The starting design is an antibody Fv that sits against the helices and loops of a bacterial DNA-binding helix-turn-helix protein.

Target: MSNNEYLDFDDYFNDETKVSKEDKAIIELETLLIGKMIEIREKKGLTQRELAELTGMKQPAIARLEKLQTIPHLTTLIKFLTPLGYKLSIVPIEN

Starting design: VH: QITLKESGPTLVKPTQTLTLTCTFSGFSLSKQGVFISWIRQPPGKALEWLALINSSGFKINNPSLKSRLTVTKDTSKNQVVLTMTNMDPVDTATYYCARLPPRFGYALWGQGTLVTVSS VL: DIQMTQSPSSLSTSVGDRVTITCRASQGIERLLAWYQQKPGKAPKLLIYEASKLLSGVASRFSGSGSGTDFTFTISSLQPEDVATYFCQQGWSDPATFGQGTKLEIK

All structures and effects on binding are a prediction model's presumably sensible guesses, not measurements. Binder residues carry H: (heavy) or L: (light), target residues have no prefix, and numbering is sequential along each chain.

CDR-H3 forms the centre: H:P101, H:P102 and H:F104 lie against F9, while H:R103 pairs with E30. Around it, H:Q32 hydrogen-bonds to E39, L:W92 rests on R64 and L:D94 forms a salt bridge with K67. This is the first reference, and any design that improves on the reference replaces it.

## Design 1

Problem: What follows from S to M at position H:56 and D to S at L:94?

Solution: Predicted affinity decreases sharply. H:S56 only grazes I38 and E42, whereas L:D94 pairs with K67. The variant cannot be placed reliably; losing that charge or crowding the helix could be responsible.

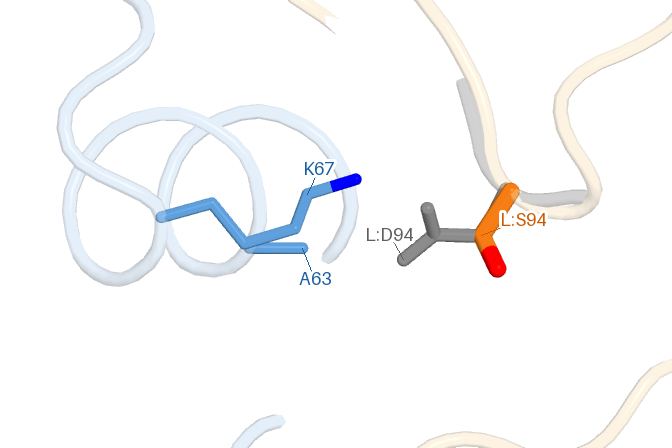
D to S at L:94, overlaid on the reference pose near A63 and K67, with the old side chain gray, the new orange and target residues blue. The close-ups each come from a single predicted structure, whose polar contacts are dashed; the text follows the consensus of the predictions, so the two can differ.

## Design 2

Problem: What about Q to Y at position H:32 and P to V at H:101?

Solution: Predicted affinity increases, making this the reference. Tyrosine keeps the E39 hydrogen bond and covers G35, where the absent side chain leaves room for a ring. Valine keeps the backbone bond to Q69 but meets Y12 and F13 instead of F9. The pose shifts, pairing H:K31 with D8 and parting H:R103 from E30. Added packing may outweigh that loss.

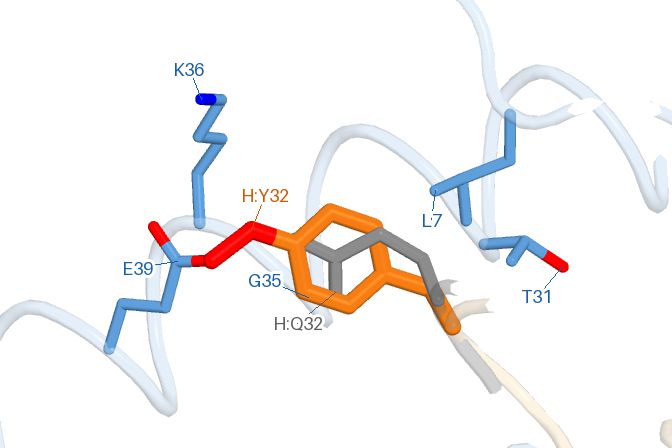
Q to Y at H:32, near G35 and E39.

## Design 3

Problem: How do F to N at position H:58, L to I at H:100 and F to L at H:104 fare?

Solution: They bring a large decrease in predicted affinity. In the reference, H:F58 contacts Q48, H:L100 contacts K67 and Q69, and H:F104 contacts Y12, V19 and I27. No dependable pose emerges, perhaps because CDR-H3 needs particular hydrophobic shapes.

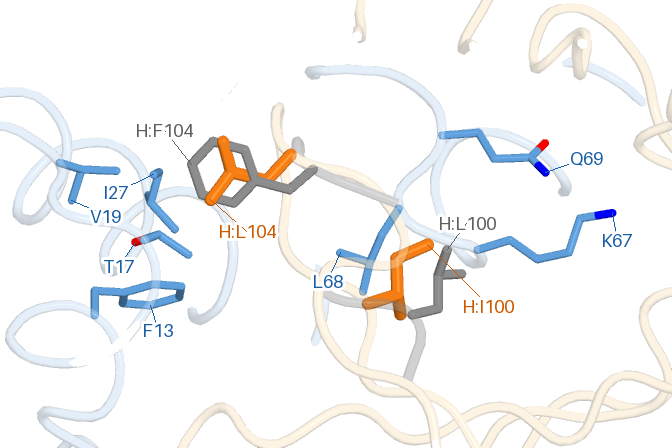
F to L at H:104 and L to I at H:100, near I27, K67 and Q69.

## Design 4

Problem: What comes of K to R at position H:31, Y to M at H:32 and F to T at H:58?

Solution: Predicted affinity increases, and all three carry forward. The H:31 salt bridge moves from D8 to D10. Methionine loses the E39 bond but touches L32 and G35. Threonine trades Q48 packing for hydrogen bonds to R41 and E42, plausibly suiting that charged patch. H:R103 returns from D23 to E30.

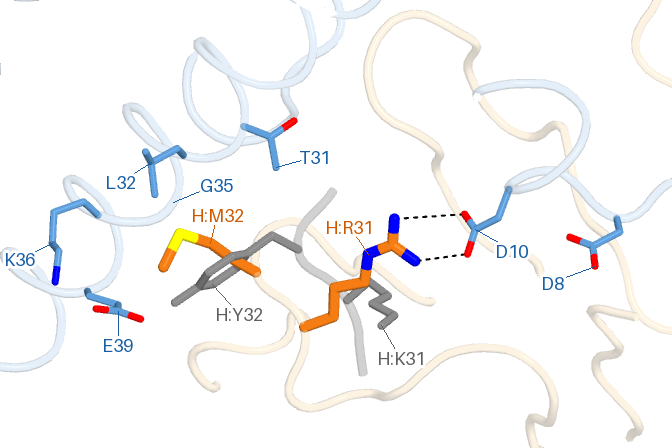
Y to M at H:32 and K to R at H:31, near D10, L32 and G35.

## Design 5

Problem: What happens with R to K at position H:31 and L to Y at H:108?

Solution: Predicted affinity decreases steeply. Lysine still pairs with D10, and tyrosine engages D8 and F9, where leucine only brushes F9. However, the pose shifts, separating H:L100 and H:V101 from Q69, and H:F104 from I27. These central losses probably outweigh the gain.

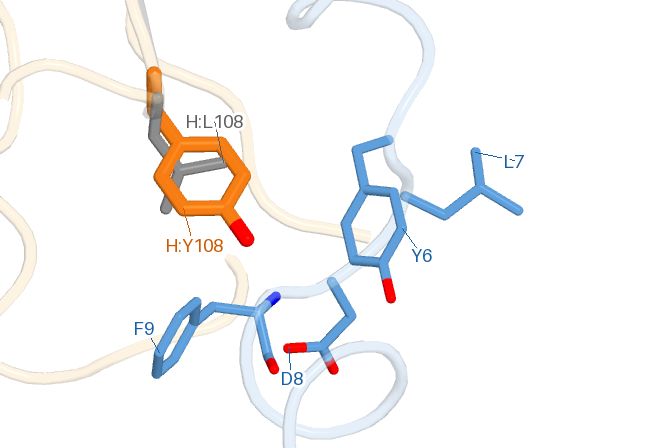
L to Y at H:108, near D8 and F9.

## Design 6

Problem: What do V to L at position H:101 and A to F at H:107 do?

Solution: Predicted affinity decreases greatly, and placement becomes uncertain. Both original residues lie against F9, where larger ones may not fit.

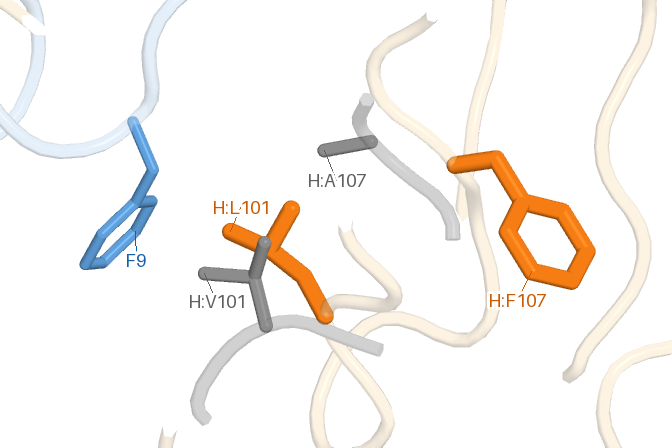
V to L at H:101 and A to F at H:107, beside F9.

## Design 7

Problem: How about R to K at position H:31 with N to L at H:54?

Solution: The decrease in predicted affinity is large. H:R31 pairs with D10, and H:N54 hardly reaches I38. Without a reliable new pose, the contacts leave this unexplained.

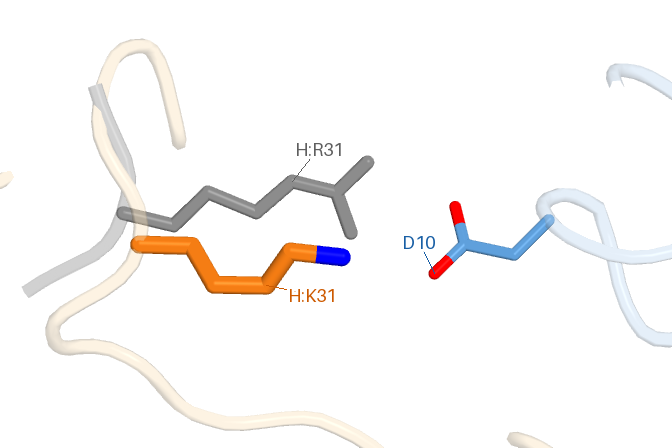
R to K at H:31, overlaid on the reference pose near D10.

## Design 8

Problem: What results from F to L at position H:104 and A to L at H:107?

Solution: Predicted affinity decreases sharply, with no trustworthy pose. Both original residues touch F9, and H:F104 also reaches I27. Removing the ring while enlarging the alanine may spoil this hydrophobic cluster.

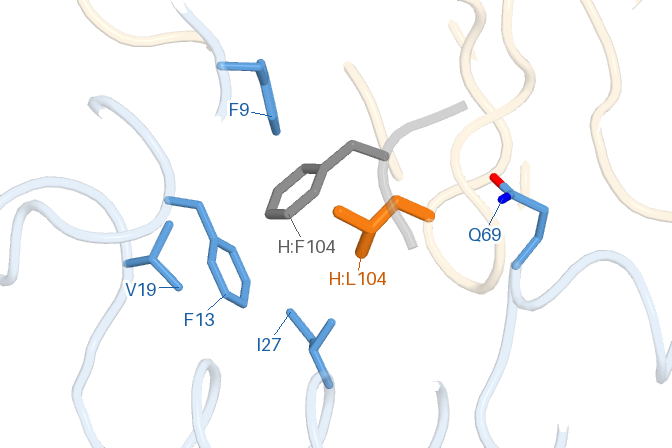
F to L at H:104, overlaid on the reference pose near F9 and I27.

## Design 9

Problem: How do F to Y at position H:35 and I to D at H:60 fare?

Solution: Predicted affinity decreases. The new hydroxyl bonds to the E66 backbone, but the ring leaves L68. Isoleucine skims Q48 and K67, while aspartate finds no lasting partner. H:M32 also loses L32 and H:T58 loses R41, so the new bond seems insufficient compensation.

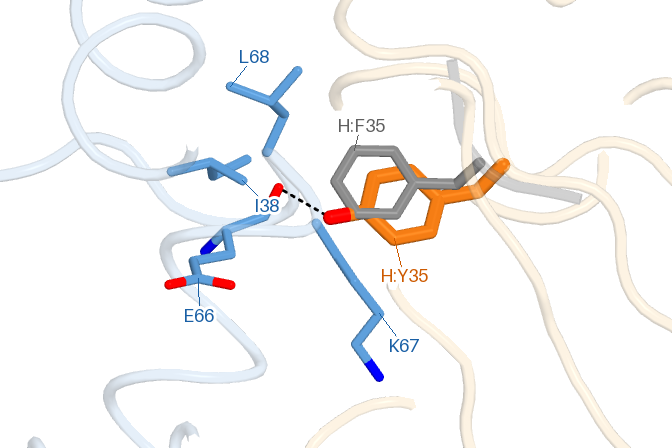
F to Y at H:35, near E66, K67 and L68.

## Design 10

Problem: What follows from G to D at position H:33, P to L at H:102 and W to M at L:92?

Solution: Predicted affinity decreases heavily. Originally, glycine lies near T31 and L68, proline against L68 and tryptophan against R64. The new pose is unresolved; crowding, a looser loop or lost aromatic packing could each contribute.

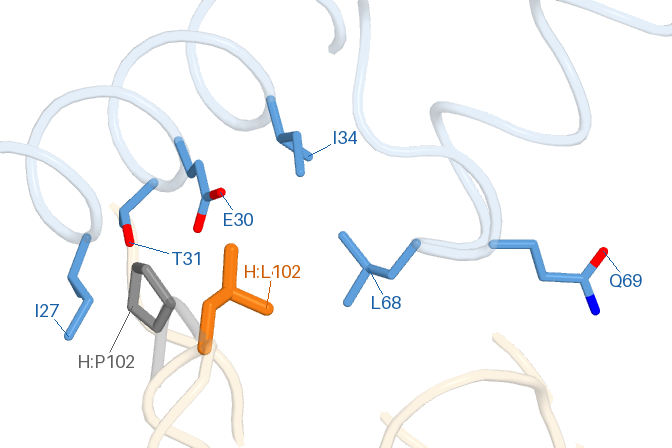
P to L at H:102, near T31 and L68.

## Design 11

Problem: What about P to M at position H:102 and R to I at H:103?

Solution: A steep decrease in predicted affinity follows, without a credible pose. Proline contacts L68, while arginine lies along I27 and I71 and pairs with E30. Isoleucine cannot supply that charge, a likely part of the cost.

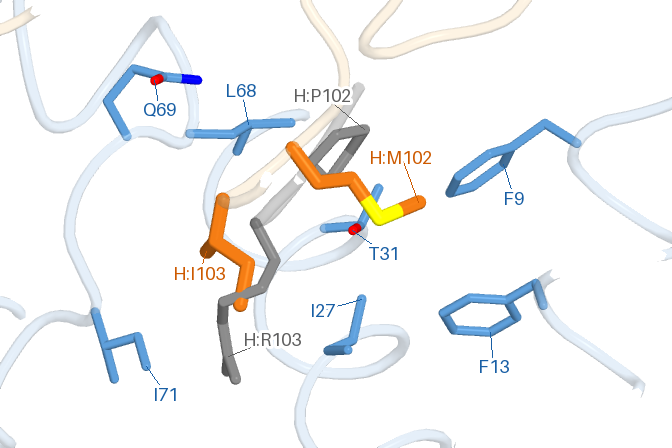
P to M at H:102 and R to I at H:103, near I27, L68 and I71.

## Design 12

Problem: What comes of L to F at position H:100 and G to R at H:105?

Solution: Predicted affinity decreases greatly. Leucine rests on K67 and Q69, and the glycine backbone bonds to Q69. The variant finds no convincing position, suggesting little room for bulk here.

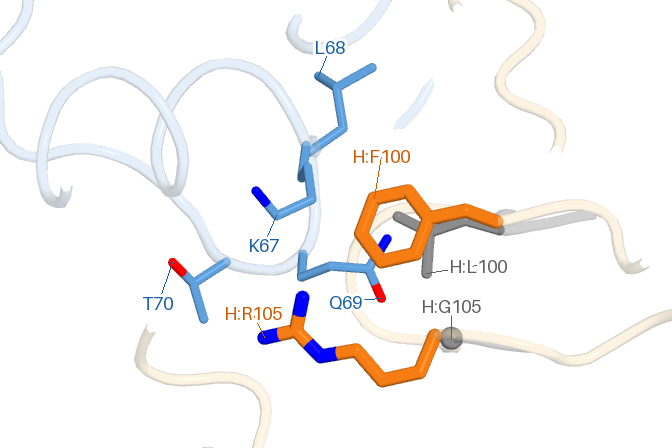
L to F at H:100 and G to R at H:105, overlaid on the reference pose near K67 and Q69.

## Design 13

Problem: What happens with F to Y at position H:35 and R to D at H:103?

Solution: Predicted affinity decreases sharply. Tyrosine bonds to the E66 backbone but loses packing on E66 and L68. Aspartate keeps the backbone bond to L68, yet loses I27 and I71 and puts negative charge beside E30, probably turning attraction into repulsion.

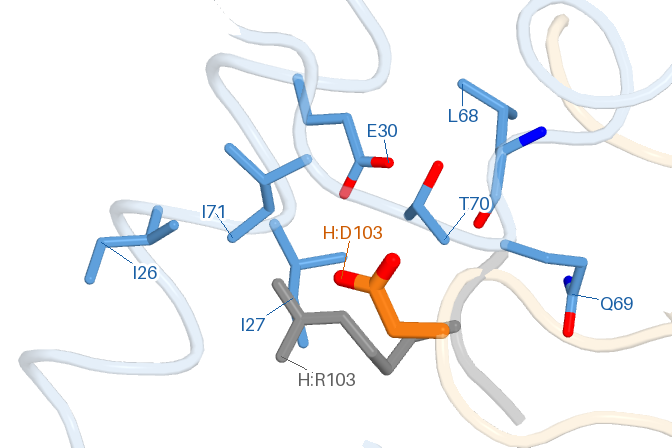
R to D at H:103, near E30 and L68.

## Design 14

Problem: What do M to Y at position H:32 and A to E at L:96 do?

Solution: They increase predicted affinity, giving a new reference. Tyrosine retains L32 and G35, adds T31 and K36, and hydrogen-bonds to E39. Where alanine has no stable contact, glutamate forms a salt bridge with K67. Either gain may matter.

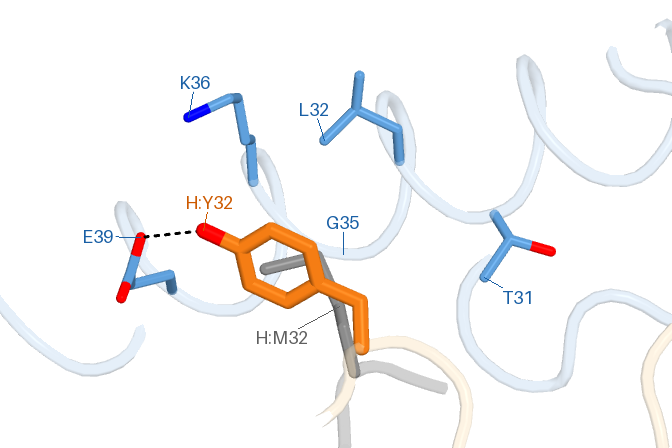
M to Y at H:32, near L32, G35, K36 and E39.

## Design 15

Problem: How about G to K at position H:26 and G to S at H:105?

Solution: Predicted affinity increases, and this becomes the reference. Lysine only skims D8 and D10, and serine keeps glycine's backbone bond to Q69. L:L32 gains contact with Q69, but the contacts explain little otherwise.

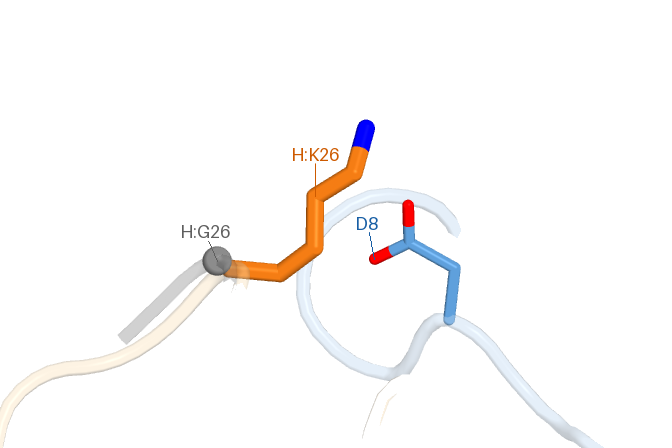
G to K at H:26, near D8.

## Design 16

Problem: What results from Y to L at position H:32 and F to L at H:104?

Solution: There is a large decrease in predicted affinity. H:L32 loses K36 and the E39 hydrogen bond, while H:L104 keeps Y12 but loses F9 and I27. The pose shifts, taking H:V101 and H:A107 off F9 and H:R31 off D10. The rings may help seat the binder.

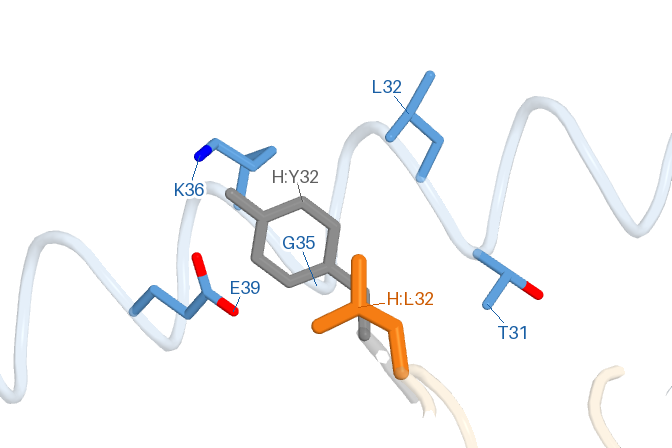
Y to L at H:32, near K36 and E39.

## Design 17

Problem: How do F to I at position H:104, L to F at L:55 and S to T at L:56 fare?

Solution: Predicted affinity decreases steeply. Isoleucine exchanges F9, Y12 and I27 for F13. Position L:55 still touches Y12, while L:56 moves from Y12 and K18 to E16. The shifted pose again loses other F9 contacts and the H:R31 salt bridge, consistent with H:F104 acting as an anchor.

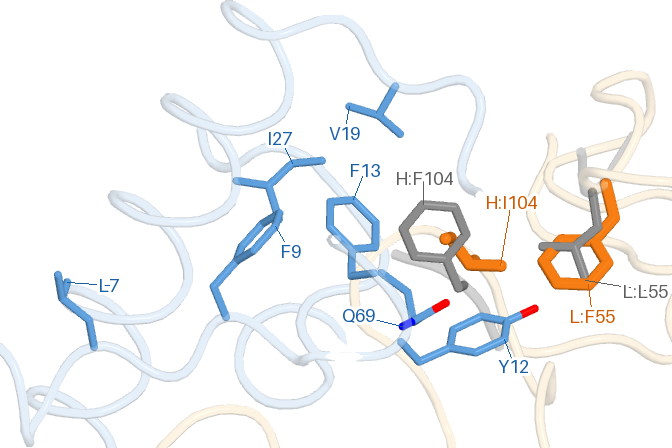
F to I at H:104 and L to F at L:55, near F9, Y12, F13 and I27.

## What the predictions favor

Design 15 is the best overall, with predicted affinity far above the start. It carries H:K26, H:R31, H:Y32, H:T58, H:V101, H:S105 and L:E96.

Final design: VH: QITLKESGPTLVKPTQTLTLTCTFSKFSLSRYGVFISWIRQPPGKALEWLALINSSGTKINNPSLKSRLTVTKDTSKNQVVLTMTNMDPVDTATYYCARLVPRFSYALWGQGTLVTVSS VL: DIQMTQSPSSLSTSVGDRVTITCRASQGIERLLAWYQQKPGKAPKLLIYEASKLLSGVASRFSGSGSGTDFTFTISSLQPEDVATYFCQQGWSDPETFGQGTKLEIK

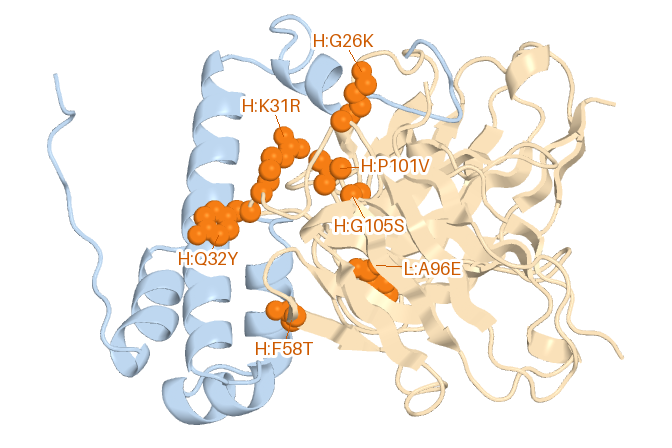
The final complex, with the target pale blue, the binder pale orange and side chains differing from the start as orange spheres.

Because mutations always come in groups, individual preferences are inferences. The predictions favor a closely fitted CDR-H3: phenylalanine at H:104 against F9, Y12 and I27, arginine at H:103 opposite E30, and compact residues at H:101 and H:107 beside F9. H:L100, H:P102 and a small residue at H:105 fit the stretch from K67 to Q69.

Around this core, they favor complementary polar groups: H:R31 for D10, H:T58 for R41 and E42, and acids at L:94 and L:96 for K67. Tyrosine or methionine at H:32 covers G35, with tyrosine also bonding to E39. They disfavor aliphatic replacements at H:104, negative charge near E30, extra bulk in CDR-H3, and new hydrogen bonds that come at the expense of existing packing.